Side-chain requirements of a minibinder against a cyanobacterial DUF2589 protein

The target was a DUF2589 domain-containing protein from Cyanobacteriota, or possibly one domain of it: MSPNNKNLWGELPKNVEVRTPYLILKEQASILTQMTKGLLIGEVDRKPVLQNVFIARLRIRVPELNSYTYSVVDVQYPLKLYPLVIKDYTSSEQEIQCSSEQEFEVTLGKILSSDQVKRVISTLLAEIQSGDKVQEETF

The starting design was a helical minibinder of 82 residues: SEERQRELRNYLDIILESMEAAIEEYRAIKEKTGSEDLMQGGENYFRHYEKEFERVLAEAEGAEEQLREAERLVREFEELKQ

A model of the two together, with the target as the first chain:
């Protein structure tokens, strides 16, 4: 036994059962990508922005429209995860505080399934089907 | 504190990047689709970060350069909306 260089951290958690807001957003991004067969790609990035605060941003990328990108929501959450704030870009001024994972999922579900988001998705899919990516002048 | 002020100025820079991204998204929406729903979403994106910039700026010191850039971006967005 080595008495020097003791591990004062103890045994670190091996079973990570906590679903962060970032992970929840990534799950939804993956689902959108699968549901649209890759025509619309959900993407999430995450940045630390203040001491012990993160912003995770959910976006829709459209490869067939020259990788046009549309931002859906930002989620600003502390290291403790909750309470968090959802910044819903599909409505004019909606910031929604959620105090738990369950409340976050319910609220996020209402936003992602809203008529506004459905109209955005429908418009993007219609633009892909039309094949009108860019109107260019004839030389 | 000085550490807090550095963090606030860094956050202002991130907000400015988001405002620039919002302008690019709005420009693409206007040029490629003209959809009112998509343009409203793009404006909401910009206005959200404009408000967040103002909120953070109220607590920040020495952010004159960030303020000038934010004012430039607001003018650019207003011109784009016309």
């Amino acid at each position: 036994m080595s008495p020097n260089n003791k591990n004062l951290w103890g045994e670190l958690p091996k079973n990570v059962e906590v679903r962060t807001p970032y992970l929840i957003l990534k799950e939804q991004a993956s689902i959108l990508t699968q549901m649209t067969k890759g025509l619309l790609i959900g993407e999430v990035d995450r940045k630390p922005v203040l001491q012990n605060v993160f912003i995770a941003r959910l976006r829709i990328r459209v490869p067939e429209l020259n990788s046009y990108t549309y931002s859906v929501v930002d989620v600003q959450y502390p290291l403790k995860l909750y309470p968090l704030v959802i910044k819903d870009y599909t409505s004019s001024e909606q910031e929604i505080q959620c105090s738990s994972e369950q409340e976050f999922e319910v609220t996020l579900g209402k936003i992602l399934s809203s008529d506004q988001v459905k109209r955005v998705i429908s418009t993007l899919l219609a633009e892909i089907q039309s094949g009108d990516k860019v109107q260019e002048e004839t030389f | 504190s000085e550490e807090r002020q550095r963090e606030l100025r860094n956050y202002l820079d991130i907000i400015l990047e988001s405002m620039e991204a919002a302008i690019e998204e709005y420009r693409a929406i206007k040029e490629k689709t003209g959809s009112e729903d998509l343009m409203q979403g793009g404006e909401n994106y910009f206005r959200h970060y404009e408000k967040e910039f103002e909120r953070v700026l109220a607590e920040a010191e020495g952010a004159e350069e960030q303020l000038r850039e934010a004012e430039r971006l607001v003018r650019e967005f207003e011109e784009l909306k016309q």

The site lay mainly on the target's strands, which mixed nonpolar and aromatic residues (V49, L50, I55, Y68, Y70) with charged ones (K47, R57, R59, D74, K87). It also took in a loop beginning at Y89 and a helix face from Q116 to E127. All structures and binding outcomes described here were computed, and none was measured. Each mutant was made from the template, meaning the best design up to that point. The first template was the starting design, which could not be placed reliably on the target.

1. E25Q, in the binder's first helix, left computed binding about the same. Neither the glutamate version nor the glutamine version had a dependable pose, so no contacts could be compared. The starting design remained the template.

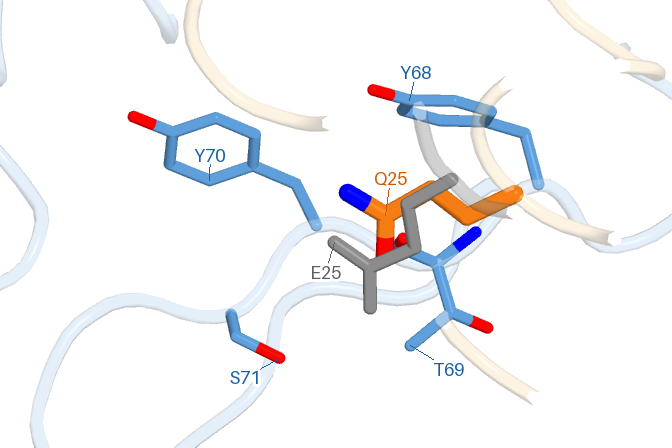
E25Q beside target Y68, T69, Y70 and S71, with the old side chain in gray, the new one in orange and the target's residues in blue. Dashes in these pictures mark polar contacts in a single prediction; the description keeps to bonds found in a majority of the models.

2. Y45M, in the second helix, scored above the template. The binder now adopted a well-defined pose, with M45 resting against target R57 and Y89. A slender, flexible methionine may have fitted where an aromatic ring could not, although there were no trustworthy tyrosine contacts for comparison. The edit was carried forward.

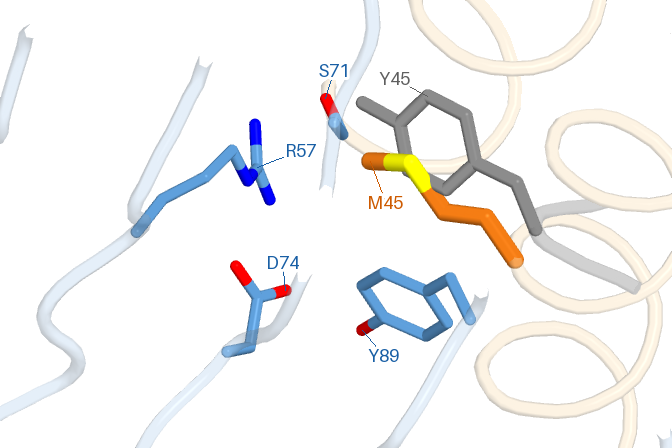
Y45M with target R57, S71, D74 and Y89.

3. With S18K, in the first helix, computed binding went down sharply. The serine had formed a hydrogen bond with target R57, whereas the lysine mutant had no reliable placement. A long cationic side chain probably both crowded and repelled the arginine. S18 was retained.

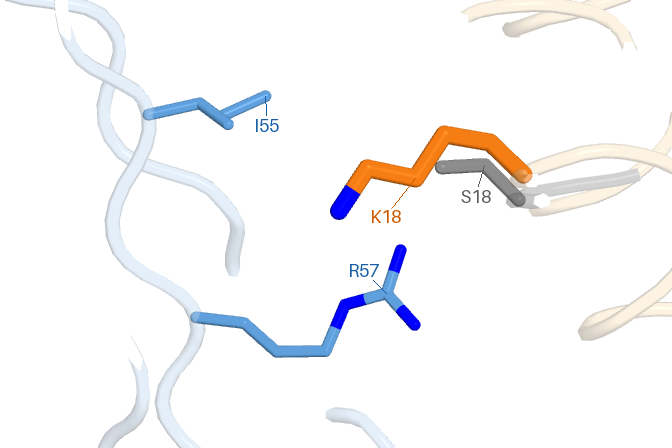
S18K near target I55 and R57.

4. The predicted effect of N44F, in the second helix, was strongly negative. The asparagine had lain against target Y89 and hydrogen-bonded to the backbone of Y89 and S91. Phenylalanine is bulkier and has no side-chain group to make those bonds, which may explain why the pose became uncertain. The template was unchanged.

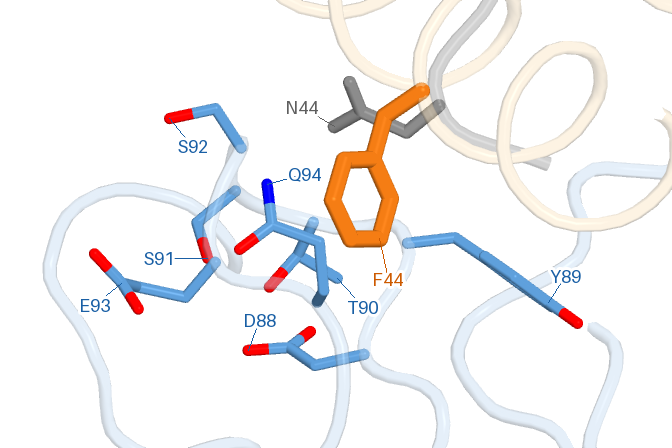
The N44F mutant laid onto the template's pose, beside target residues D88 to Q94.

5. Y11D, in the first helix, scored far below the template. The tyrosine had covered target V49 and L50, and with aspartate no dependable complex was predicted. A short, charged group was presumably a poor partner for this nonpolar patch, since a carboxylate is costly to remove from water. Y11 was kept.

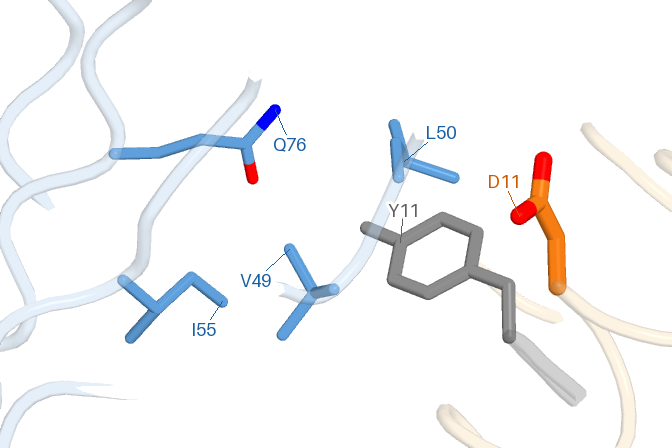
Y11D alongside target V49, L50, I55 and Q76.

6. E25D was inferior by the score and was dropped. In the template, the glutamate lay along target T69, Y70 and S71, hydrogen-bonding to both the backbone and the side chain of S71. The mutant lacked a credible pose. Aspartate has the same charge but is one methylene shorter, so it may have been unable to reach those partners.

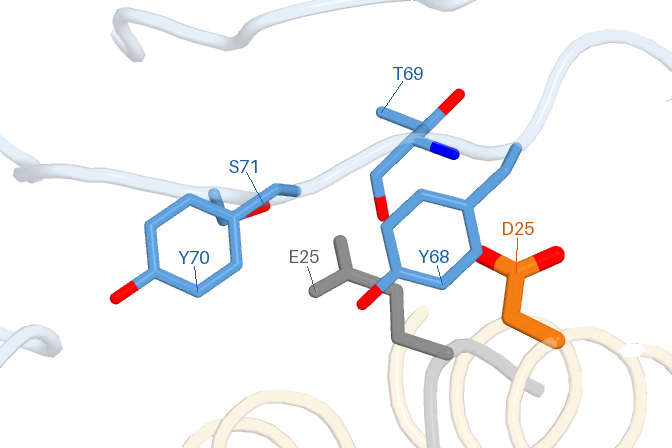
E25D with target Y68, T69, Y70 and S71.

7. Computed binding went down with E52P, in the second helix. The edit removed a negative charge that had sat close to target E95, yet the binder could no longer be positioned with confidence. Proline lacks a backbone amide hydrogen and distorts helices, a cost that probably outweighed any relief from repulsion. E52 stayed.

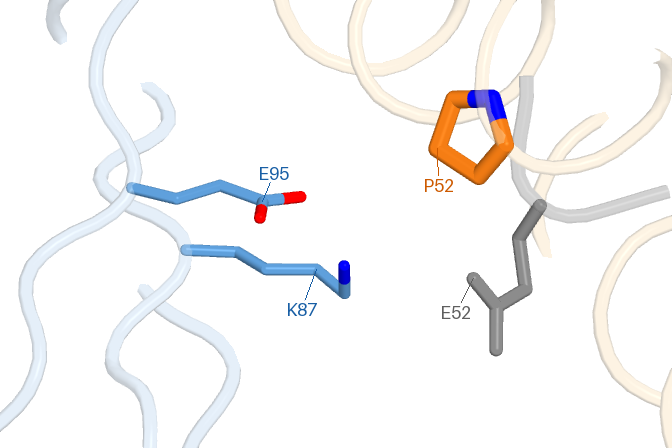
E52P near target K87 and E95.

8. Computed binding went up with A21E, in the first helix. The alanine had only grazed target R57, while the glutamate formed salt bridges with both R57 and R59. Its greater length and negative charge appeared to suit this pair of arginines on the target's strand. The edit joined Y45M in the template.

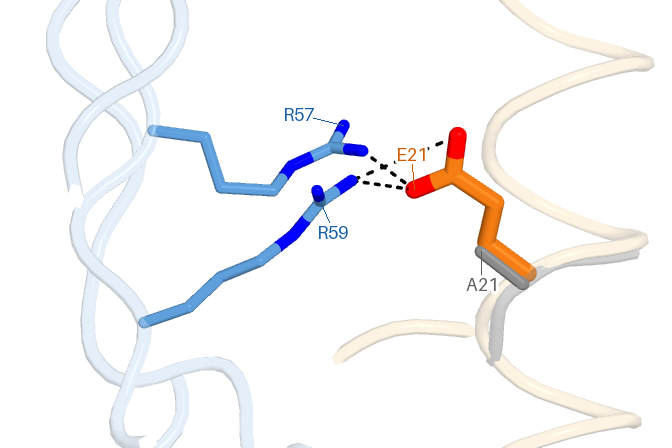
A21E beside target R57 and R59.

9. Y11F scored below the template and was not kept. The ring still met target V49 and L50, but without a hydroxyl it lost the hydrogen bond that tyrosine made to target Q76 in this template. Elsewhere, binder M45 gained a contact with target S71. The result suggested that the polar tip contributed something beyond the ring's packing.

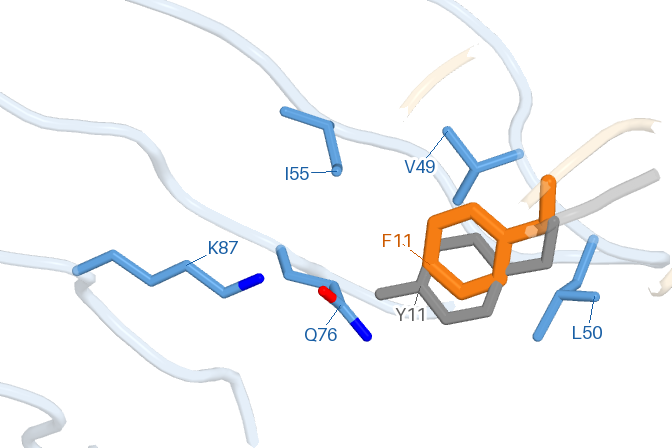
Y11F with target V49, L50, I55, Q76 and K87.

10. Y49F, in the second helix, scored about level with the template, which stayed as it was. The tyrosine had packed against target D74 and Y89 and hydrogen-bonded to both, whereas phenylalanine made only glancing contact with them and with target R57. The contacts did not explain why this loss cost so little.

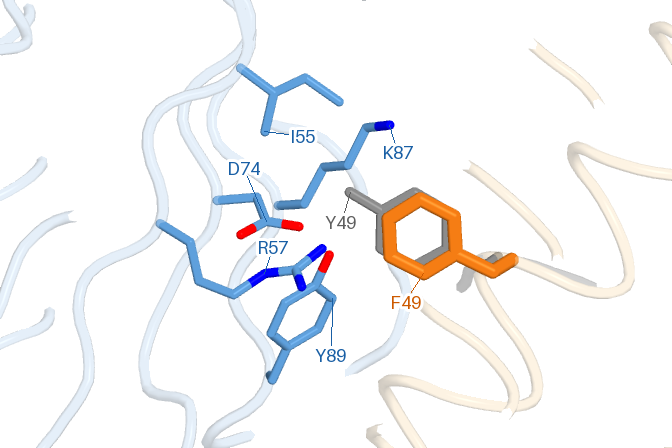
Y49F among target I55, R57, D74, K87 and Y89.

11. E25Q, now made in a template carrying M45 and E21, had a large positive predicted effect. The glutamate had contacted target T69, Y70 and S71. Glutamine lay against target Y68 and Y70 and kept the hydrogen bond to the S71 backbone, while binder E21 took over the bond to the S71 side chain. A neutral amide may have suited the aromatic surface and avoided repulsion from E21, one helical turn away. The same edit had made no evident difference in the starting design, so its value depended on the rest of the binder. It was carried forward.

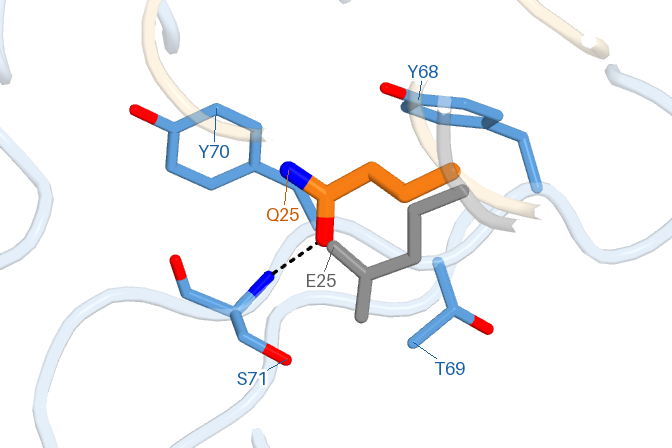
E25Q alongside target Y68, T69, Y70 and S71.

12. Y11W was far inferior by the score and was discarded. Tryptophan touched target V49 and L50 as tyrosine had, while binder E21 gained packing against target R57 and binder E52 gained a salt bridge with target K87. These contacts did not account for the decline, though the larger ring may have fitted awkwardly.

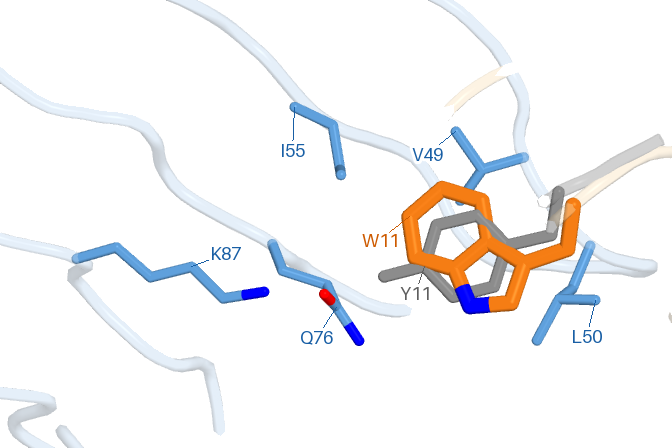
Y11W beside target V49, L50, I55, Q76 and K87.

13. The predicted effect of E50Q, in the second helix, was roughly neutral. Neither side chain made a persistent contact with the target, which probably explains the tolerance. A new hydrogen bond between binder H48 and target K87 brought no clear benefit, and the edit was not adopted.

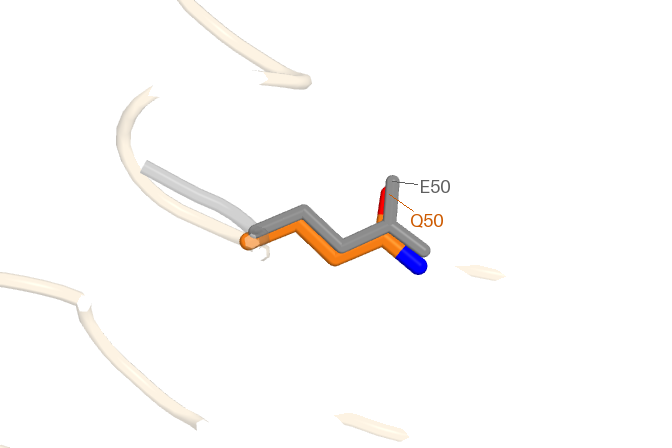
E50Q, with no target residue close enough to be drawn.

14. M45E sent computed binding down steeply. Methionine had nestled against target R57, S71 and Y89, but glutamate engaged only S71, through packing and a hydrogen bond. Binder I14 lost its contact with target V49, and binder E17 and E21 lost their salt bridges to target K47 and R57, respectively. A new bridge from binder E52 to target K87 did not compensate. Despite the nearby arginine, the position seemed to need a flexible nonpolar side chain, and M45 was retained.

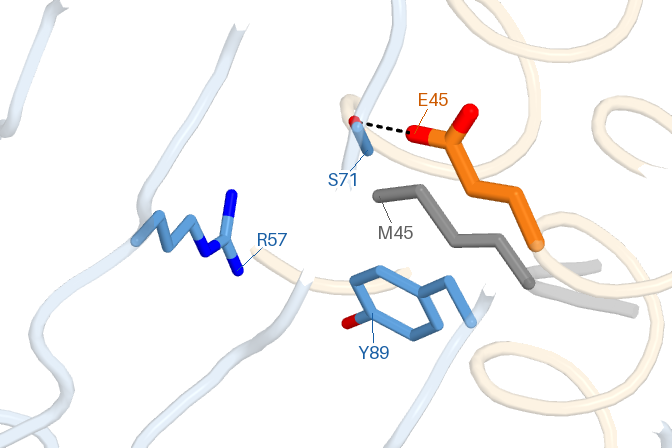
M45E with target R57, S71 and Y89.

15. Y49Q was superior by the score and entered the template. The tyrosine had by then been hydrogen-bonded to target R57 and D74, and glutamine bonded to D74 and Y89. Binder Y11 also reached target I55, and binder E52 and R55 formed salt bridges with target K87 and E95, respectively, although binder H48 lost its packing against E95. Since phenylalanine had been neutral here, the gain may have come less from hydrogen bonding alone than from a slimmer side chain letting the neighbouring residues settle.

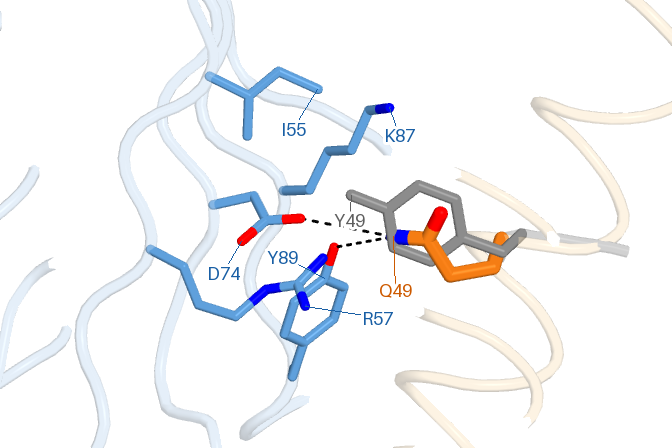
Y49Q among target I55, R57, D74, K87 and Y89.

16. G41F, in the second helix, had a negative predicted effect. Glycine had scarcely met target Y70 and Y89, whereas the ring contacted target V72, Y89, T90, Q116 and V120. Binder N44 and H48 also gained contacts with the target's loop, but binder Q25 lost its backbone hydrogen bond to target Y68. The added bulk may have shifted the binder out of a more favorable position, even as it touched more of the target. G41 was kept.

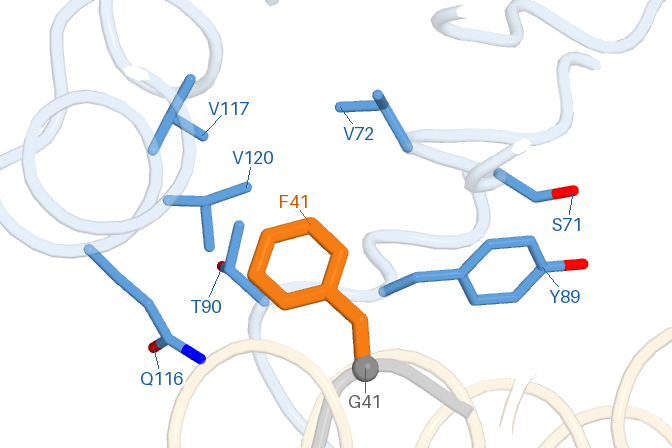
G41F with target residues including V72, Y89, T90, Q116 and V120.

17. Y11V scored below the template and was not adopted. Tyrosine had spanned target V49, L50 and I55, while valine reached only L50. Binder E7 lost its contact with target Q51, and binder Q25 its backbone hydrogen bond to target Y68. Valine, although nonpolar, was probably too short to cover the patch.

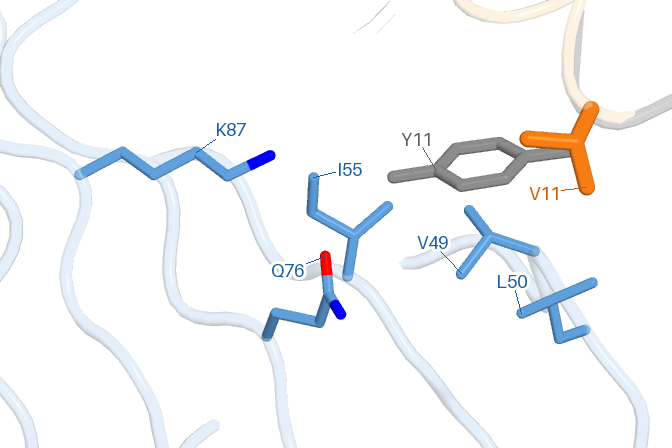
Y11V near target V49, L50, I55, Q76 and K87.

The best design overall was mutant 15, which combined A21E, E25Q, Y45M and Y49Q. It scored far above the starting design, and its interface was predicted with confidence. Its sequence was: SEERQRELRNYLDIILESMEEAIEQYRAIKEKTGSEDLMQGGENMFRHQEKEFERVLAEAEGAEEQLREAERLVREFEELKQ

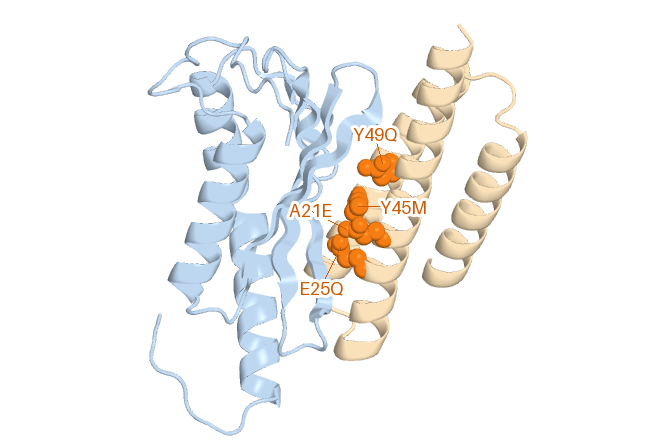
The whole final complex, with the target in pale blue, the binder in pale orange and the side chains that differ from the start as orange spheres.

Along the binder's first helix, the predictions favored tyrosine at position 11 over the target's V49, L50 and I55 patch, where aspartate, phenylalanine, tryptophan and valine all scored lower. The target's arginines were best served by a small hydrogen-bonding serine at binder position 18, facing R57, and a glutamate at 21, bridging R57 and R59. Once M45 and E21 were present, binder position 25 favored the long, neutral amide of glutamine against target Y68, Y70 and S71.

Along the second helix, the predictions favored glycine at 41, asparagine at 44 to bond with the target's loop backbone, methionine at 45 against target R57, S71 and Y89, and glutamine at 49 to bond with target D74 and Y89. Further contacts appeared in the model but were not tested by edits. Among them, binder L38 lay against target Y70, V120, T123 and L124, and binder E17, D37 and R55 formed salt bridges with target K47, R119 and E95, respectively. The predictions argued against a long cation at binder position 18, a shortened acid at 25, aromatic bulk at 41, 44 or 45, a carboxylate at 11 or 45, and proline within the helix at 52.